The target is the bacterial ribosome-binding factor A: MSRSARVGDLLIEELSDLLLREIKDPRIGFVTITEAEVSDDLRHARVYVVTHETGEERQRTLEGLQSARSYLRAALGRRLRLRYIPELTFCIDETLERGLRIHEILKSLETGEKLDGQGS

The starting design is a 63-residue minibinder: MREEVEALAAEALEIFKGRKTTSRMVESNARFVLEQGDERAMAIFRYFVFKVLKRLKREEAAQ

Structure prediction before any mutation:
């Protein structure tokens, strides 16, 4: 397991705890961290999240997370014994969104076929 | 939906016994699904559990 992967796992755990227990920004709705990709030099981390909110509300959650980056890095520095806490960038985990879209397409094809009674 | 959430949460919590942060996140996500009751919330919970299990498996293989 690479060092960047290990730091990524540490970031997921500690950031999840910080977001659950310490952050009180009203812009940040329900958010779950699903992945953290840490650069090989350990200076940058892309933190992937899924949100229950969509559209504008999701954008506000992302804005809240981005504005909290300095606070979160400082809190991580108190929790982790790393030479350097990576700079954080929050991104939407698109895997879930793609999966949900595919599921809805498949579901509407099944429902349409049932309702149409095998029209062809 | 309640039955699926409760069953998945119970199984996940047993697997993650002793891992405080992970267990809290499982409980928090499960509570959120029960409060919202929609398919998106449930899909997020399933995906979260999947990702946490994947990380545990990777961690165990590296030991």
């Amino acid at each position: 397991m690479s060092r960047s992967a290990r730091v990524g796992d540490l970031l997921i755990e500690e950031l999840s705890d910080l977001l659950l227990r310490e952050i009180k920004d009203p812009r940040i709705g329900f958010v779950t961290i699903t992945e953290a990709e840490v650069s090989d030099d350990l200076r940058h981390a892309r933190v992937y999240v899924v949100t229950h909110e969509t559209g504008e509300e999701r954008q506000r959650t992302l804005e809240g997370l981005q504005s909290a980056r300095s606070y979160l890095r400082a809190a991580l520095g108190r929790r982790l014994r790393l030479r350097y806490i990576p700079e954080l960038t929050f991104c939407i985990d698109e895997t879930l969104e793609r999966g949900l879209r595919i599921h809805e397409i498949l579901k509407s094809l099944e429902t349409g076929e049932k309702l149409d009674g095998q029209g062809s | 939906m309640r039955e699926e959430v409760e069953a998945l949460a119970a199984e996940a919590l047993e697997i993650f016994k002793g891992r405080k942060t992970t267990s809290r996140m499982v409980e928090s996500n499960a509570r959120f699904v029960l409060e919202q009751g929609d398919e998106r919330a449930m899909a997020i919970f399933r995906y979260f559990v999947f990702k946490v299990l994947k990380r545990l498996k990777r961690e165990e293989a590296a030991q």

The binder's second and third helices lie across a site that includes a target helix running through D9, D17 and R21, a loop bearing F30, strands carrying T32, T34, V50 and H52, and the stretch from D93 to E97. Every structure here is computed, and the effect of each mutation is inferred from those predictions, not measured. Mutations are always in the binder, and each design is built on the current lead, initially the starting design.

## Design 1

Would F to M at position 32 and Y to K at position 47 change binding? Yes, it is predicted to be far weaker. Binder F32 rests against target F30 and H52, while Y47 covers target T34, V50, T95 and L96 and hydrogen-bonds to D93. Flexible chains replace both rings, and no reliable pose emerges to show which loss matters more.

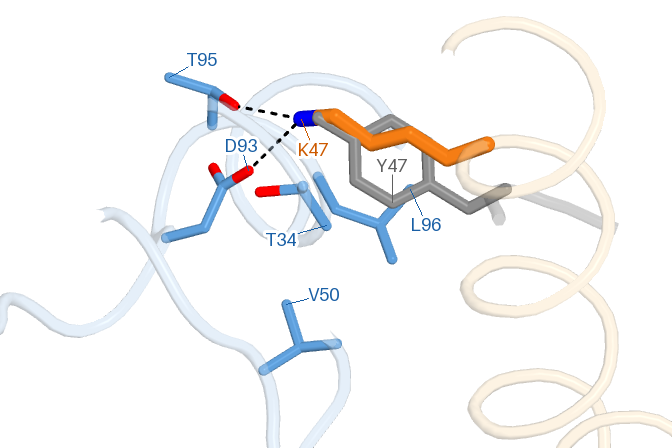
Y to K at position 47 near target T34, V50 and D93, with the old side chain gray, the new one orange and target residues blue. In every panel, a dashed line is a polar contact in that particular model; the text goes by what most predictions agree on, which may be fewer bonds.

## Design 2

Would you keep D to F at position 38 with Y to F at position 47? Drop them; predicted binding suffers badly. Binder D38 hydrogen-bonds to target H52, and Y47 to target D93. Phenylalanine can make neither side-chain bond, a plausible cause, though the model cannot place this binder with confidence.

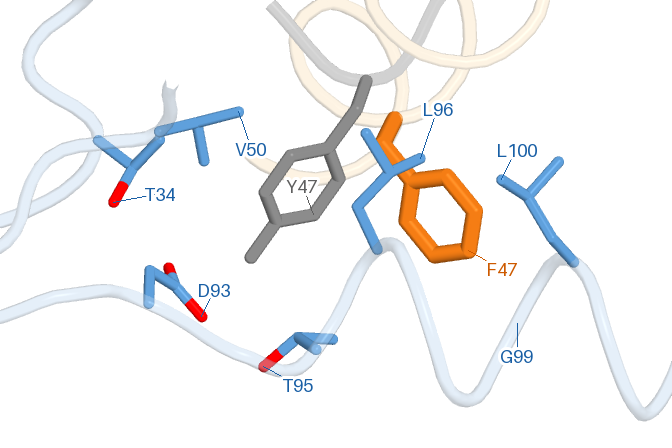
Y to F at position 47 beside target T34, V50, D93 and L96.

## Design 3

With R to Y at position 55 and R to P at position 58, is binding tighter? No, it is predicted to be much looser. The tyrosine keeps R55's contact with target I12 and reaches E35, but loses the hydrogen bond to the backbone of target T34. Proline gives up target M1 and the salt bridge to D9, and may distort the third helix. New contacts elsewhere with target E13 and D9 do not compensate.

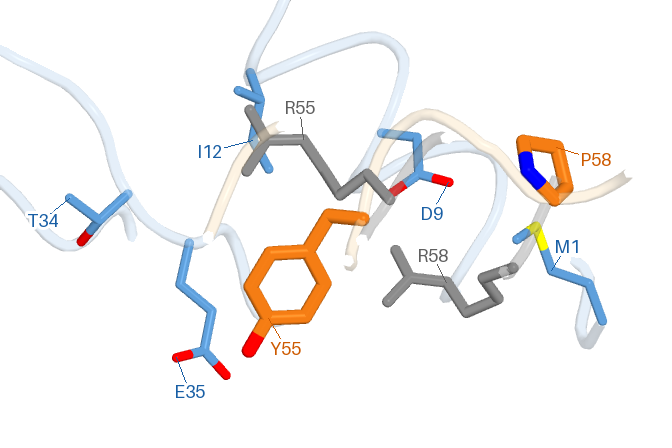
R to Y at position 55 and R to P at position 58, with target M1, D9, I12, T34 and E35.

## Design 4

Would N to H at position 29 and I to M at position 44 make a difference? Yes, binding is predicted to be stronger. Histidine retains the contact with target F30 and the hydrogen bond to T32, and now also packs against T32. Methionine, longer and unbranched, adds target F30 and T51 to isoleucine's V50 and H52. Fuller packing probably helps, though neither mutation can claim the gain alone. Both enter the current lead.

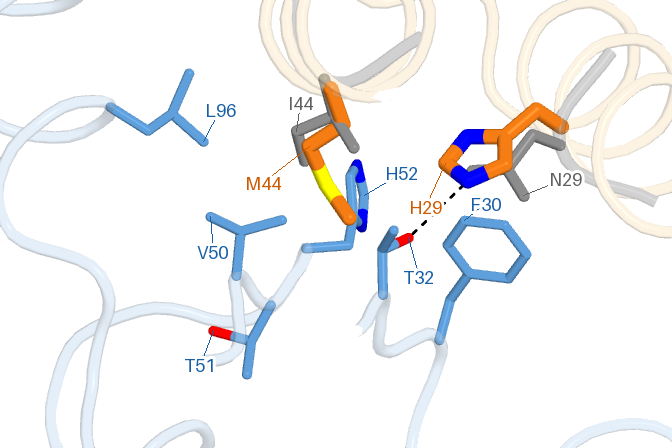
I to M at position 44 and N to H at position 29, with target F30, T32, V50, T51 and H52.

## Design 5

Are R to E at position 24 and M to E at position 44 worth keeping? No; modelled binding falls sharply. Position 24 trades a salt bridge with target D17 for a like charge beside it. Binder E44 hydrogen-bonds to target H52 and touches L96, but leaves F30 and T51 and puts a charge in largely nonpolar surroundings. Binder R40 also loses its hydrogen bonds to the target backbone.

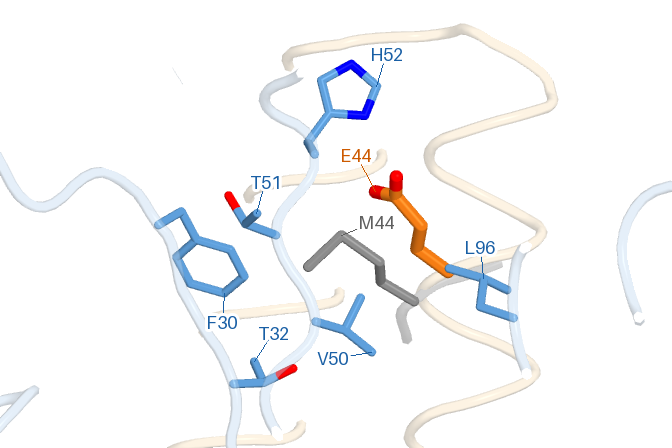
M to E at position 44 among target F30, V50, H52 and L96.

## Design 6

Do R to E at position 24 and H to N at position 29 tighten binding? No, the prediction is far weaker binding. Binder E24 forms a salt bridge with target R21 but again sits near the negative D17. Asparagine keeps the hydrogen bond to target T32 without histidine's packing there. Repulsion from D17 would fit both glutamate designs, although each carries a second mutation.

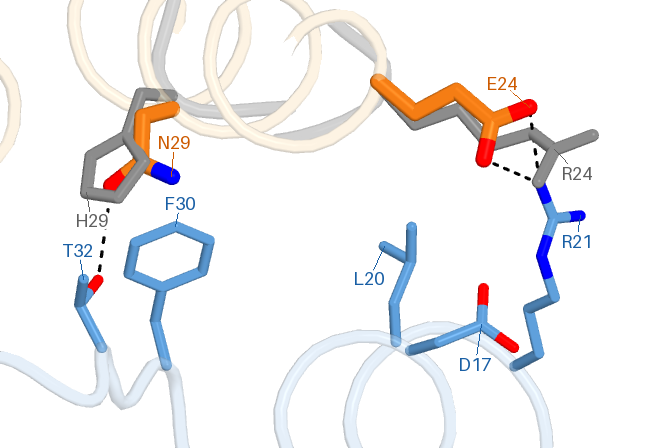
R to E at position 24 and H to N at position 29, with target D17, R21, F30 and T32.

## Design 7

Would E to K at position 39 and R to P at position 55 alter binding? Yes, it is expected to weaken greatly. Position 39 has no lasting target contact either way. Proline loses R55's hold on target I12 and T34, and the salt bridges from binder K51 to target E35 and binder R58 to target D9 also vanish. That spread suggests a disturbed helix, as proline lacks the backbone NH that helices rely on.

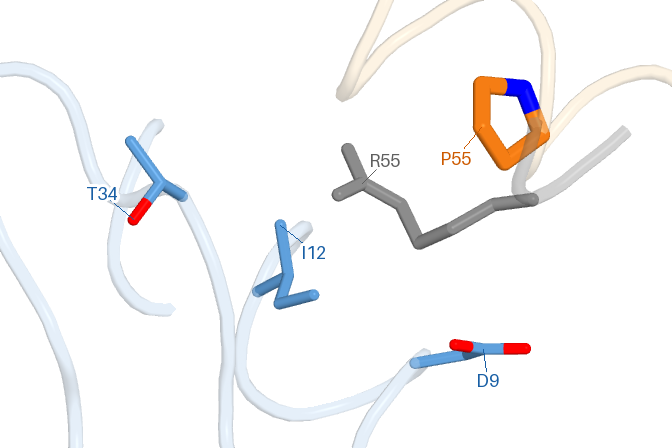
R to P at position 55 near target D9, I12 and T34.

## Design 8

Keep or drop R to E at position 40 with M to F at position 44? Drop them; computed binding is far worse. Binder R40 hydrogen-bonds to the backbone of target T51 and H52 and pairs with E97. Glutamate does neither and lies near the like-charged target E104. Phenylalanine adds target T32 and L96, but binder H29 and D38 lose packing, perhaps through crowding.

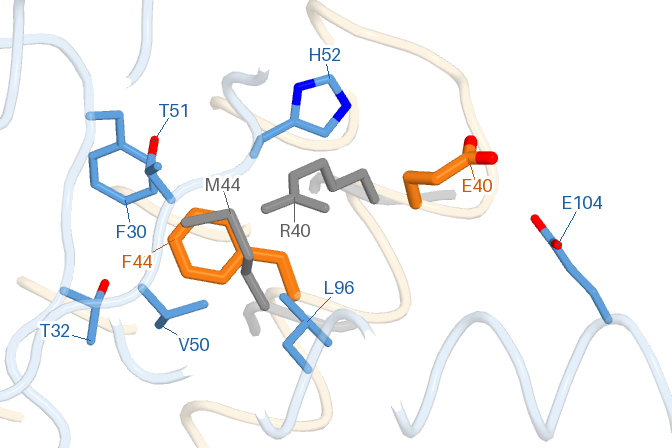
M to F at position 44 and R to E at position 40, with target T32, H52, L96 and E104.

## Design 9

Does A to T at position 41 with Y to L at position 47 bind more tightly? No, much less tightly in the prediction. Threonine presses on target H52, which alanine only grazes, while binder Q36 loses its contact and D38 its hydrogen bond there. Leucine lies against target L96, G99 and L100, leaving tyrosine's other partners, including D93. Either crowding at H52 or the missing tyrosine could be responsible.

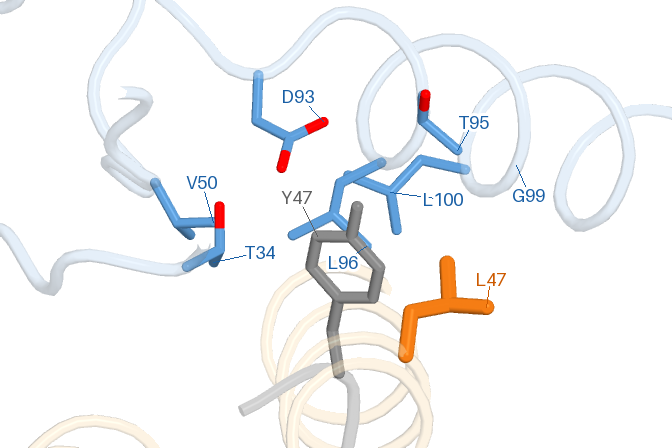
Y to L at position 47 with target T34, V50, D93, L96 and L100.

## Design 10

Would Q to E at position 36 and E to N at position 59 shift binding? No, predicted binding is essentially unchanged. Position 36 still leans on target H52. Asparagine replaces a like charge near target D9 with a hydrogen bond to it, and touches M1. The contacts do not explain why this brings no gain, and the current lead stays.

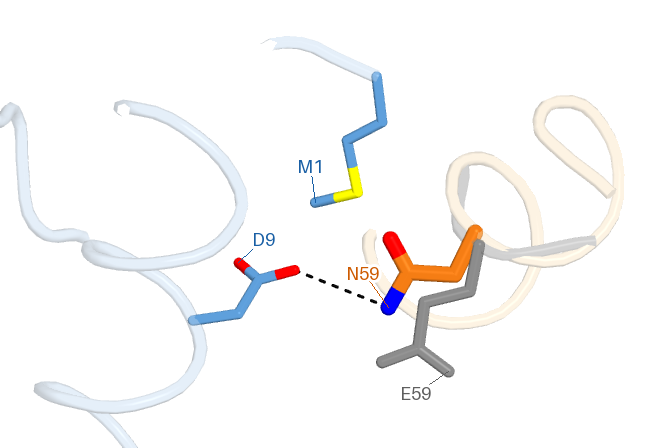
E to N at position 59 beside target M1 and D9.

## Design 11

Would you keep R to K at position 24 and Y to R at position 47? Drop them; binding is predicted to suffer severely. No trustworthy pose is found. Lysine preserves the charge that pairs with target D17, so suspicion falls more on arginine, a poor substitute for a ring over target V50 and L96, though the two are not separated.

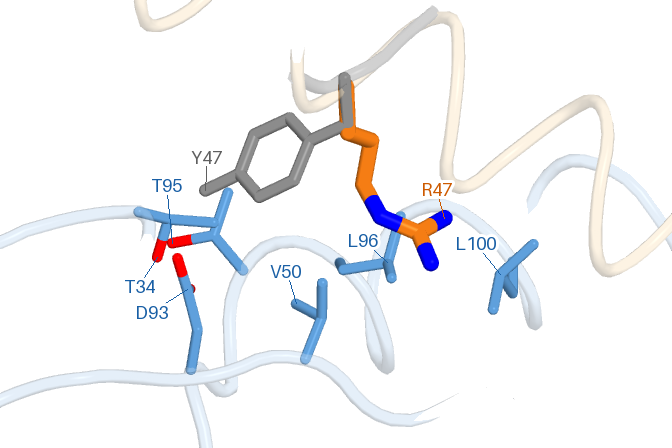
Y to R at position 47, laid onto the earlier design's pose, with target T34, V50, D93 and L96.

## Design 12

Is binding tighter with R to Y at position 24 and R to F at position 40? No, it is modelled as weaker. Tyrosine packs against target L20 and R21 but forfeits the D17 salt bridge. Phenylalanine contacts target H52, L96, E97 and L100, without arginine's backbone hydrogen bonds or salt bridge. Added nonpolar contact apparently does not repay these polar losses.

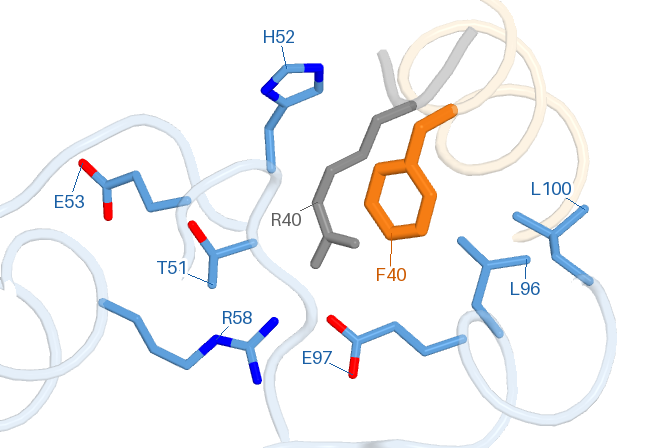
R to F at position 40 among target T51, H52, L96, E97 and L100.

## Design 13

Would Q to P at position 36 and R to M at position 58 affect binding? Yes, the prediction is much weaker, with no dependable pose. Proline may disrupt the second helix where Q36 meets target H52, and uncharged methionine cannot reproduce binder R58's salt bridge to target D9. Either could account for the result.

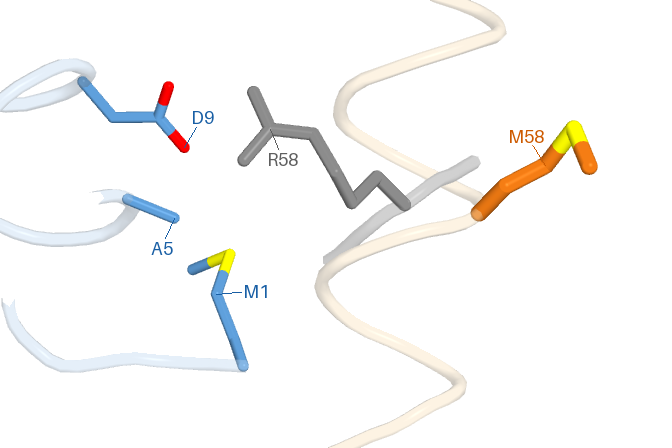
R to M at position 58, laid onto the earlier design's pose, with target M1, A5 and D9.

## Design 14

Keep or drop S to R at position 28 with V to A at position 52? Keep them; predicted binding improves. Serine scarcely reaches target L20 and F30, whereas arginine lies along both and hydrogen-bonds to the backbone of target V31. Binder position 52 has no stable target contact before or after, so arginine is the likelier, though unproven, contributor. Both mutations join the current lead.

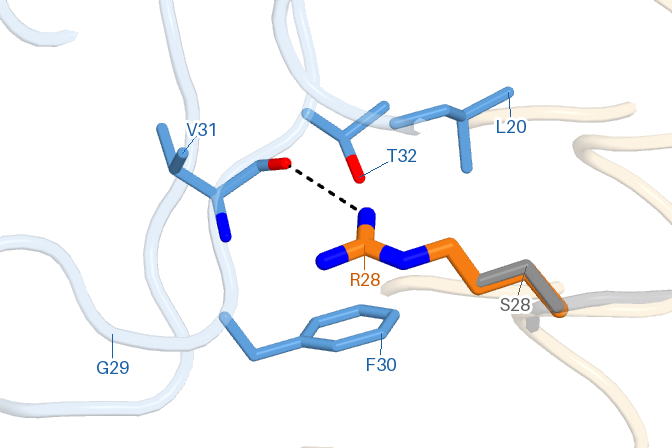
S to R at position 28 with target L20, F30 and V31.

## Design 15

Do M to L at position 44 and R to K at position 46 give tighter binding? No, about as tight, by prediction. Leucine keeps methionine's contacts with target F30, V50, T51 and H52 and adds L96, while neither residue at 46 steadily engages the target. Another medium-sized nonpolar chain seems to suit position 44, and the current lead is unchanged.

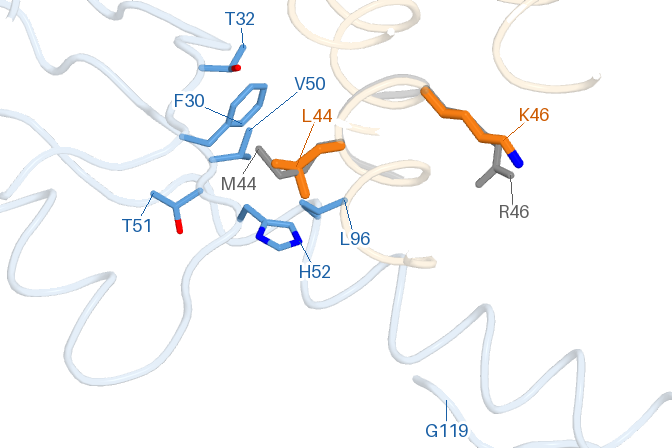
M to L at position 44 and R to K at position 46, with target F30, V50, H52 and L96.

## Design 16

Would R to V at position 28 and F to M at position 48 change binding? No, computed binding is about the same. Valine still packs against target L20 and F30 without the V31 hydrogen bond, and methionine takes over phenylalanine's contact with target T32. This suggests that packing matters more than that bond at position 28. The current lead stands.

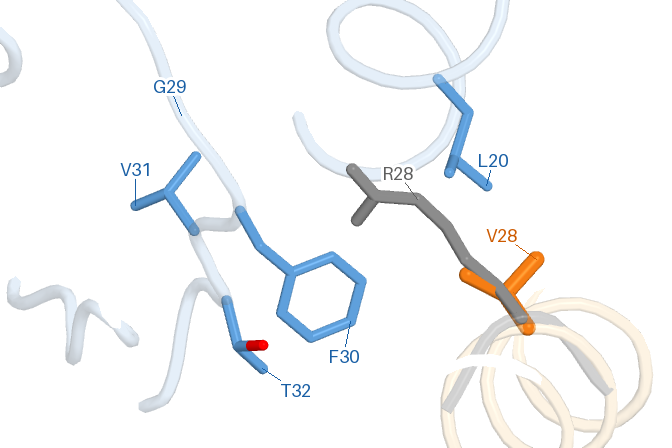
R to V at position 28 with target L20, F30 and V31.

## Design 17

Are M to F at position 44 and R to W at position 58 worth keeping? No; predicted binding declines. Phenylalanine again adds target T32 and L96 while binder H29 and D38 lose packing, and binder R28 loses its bond to target V31. The repeat hints that the ring is too bulky. Tryptophan, however, also gives up the salt bridge to target D9 and only brushes M1, so the cause is unresolved.

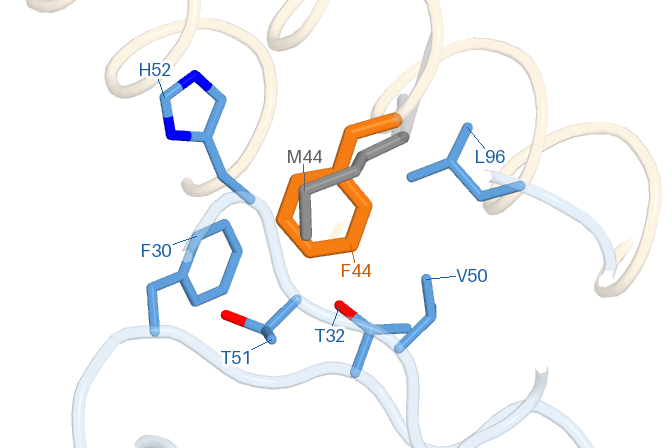
M to F at position 44 among target F30, T32, V50, H52 and L96.

## What the target wants

The best design overall is design 14, predicted to bind far better than the start, with a confidently modelled interface. It carries S to R at position 28, N to H at position 29, I to M at position 44 and V to A at position 52: MREEVEALAAEALEIFKGRKTTSRMVERHARFVLEQGDERAMAMFRYFVFKALKRLKREEAAQ

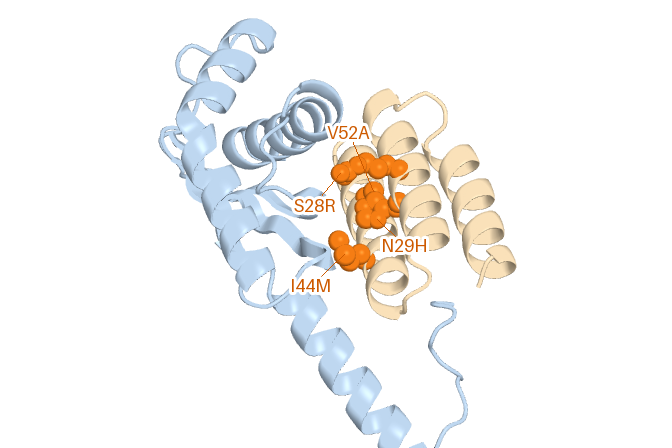
The final complex, with the target pale blue, the binder pale orange and side chains that differ from the start as orange spheres.

Since mutations come in pairs, each preference is an inference. The predictions favor close packing around target F30: a side chain at binder position 28 that reaches it and L20 (arginine or valine), histidine at 29 against target T32, and methionine or leucine at 44 over target V50 and H52. They favor tyrosine at 47, which combines broad packing with a hydrogen bond to target D93; every design replacing it fares far worse.

Around this core, they favor keeping binder D38 for target H52, R40 for the target's T51 and H52 backbone and E97, R55 for the T34 backbone, and R58 for D9. Arginine also remains preferred at 24, although its salt bridge to target D17 is absent from the final model. They disfavor glutamate at 24, 40 or 44, phenylalanine at 44, proline in the contacting helices, and trading the arginines' polar contacts for aromatic bulk.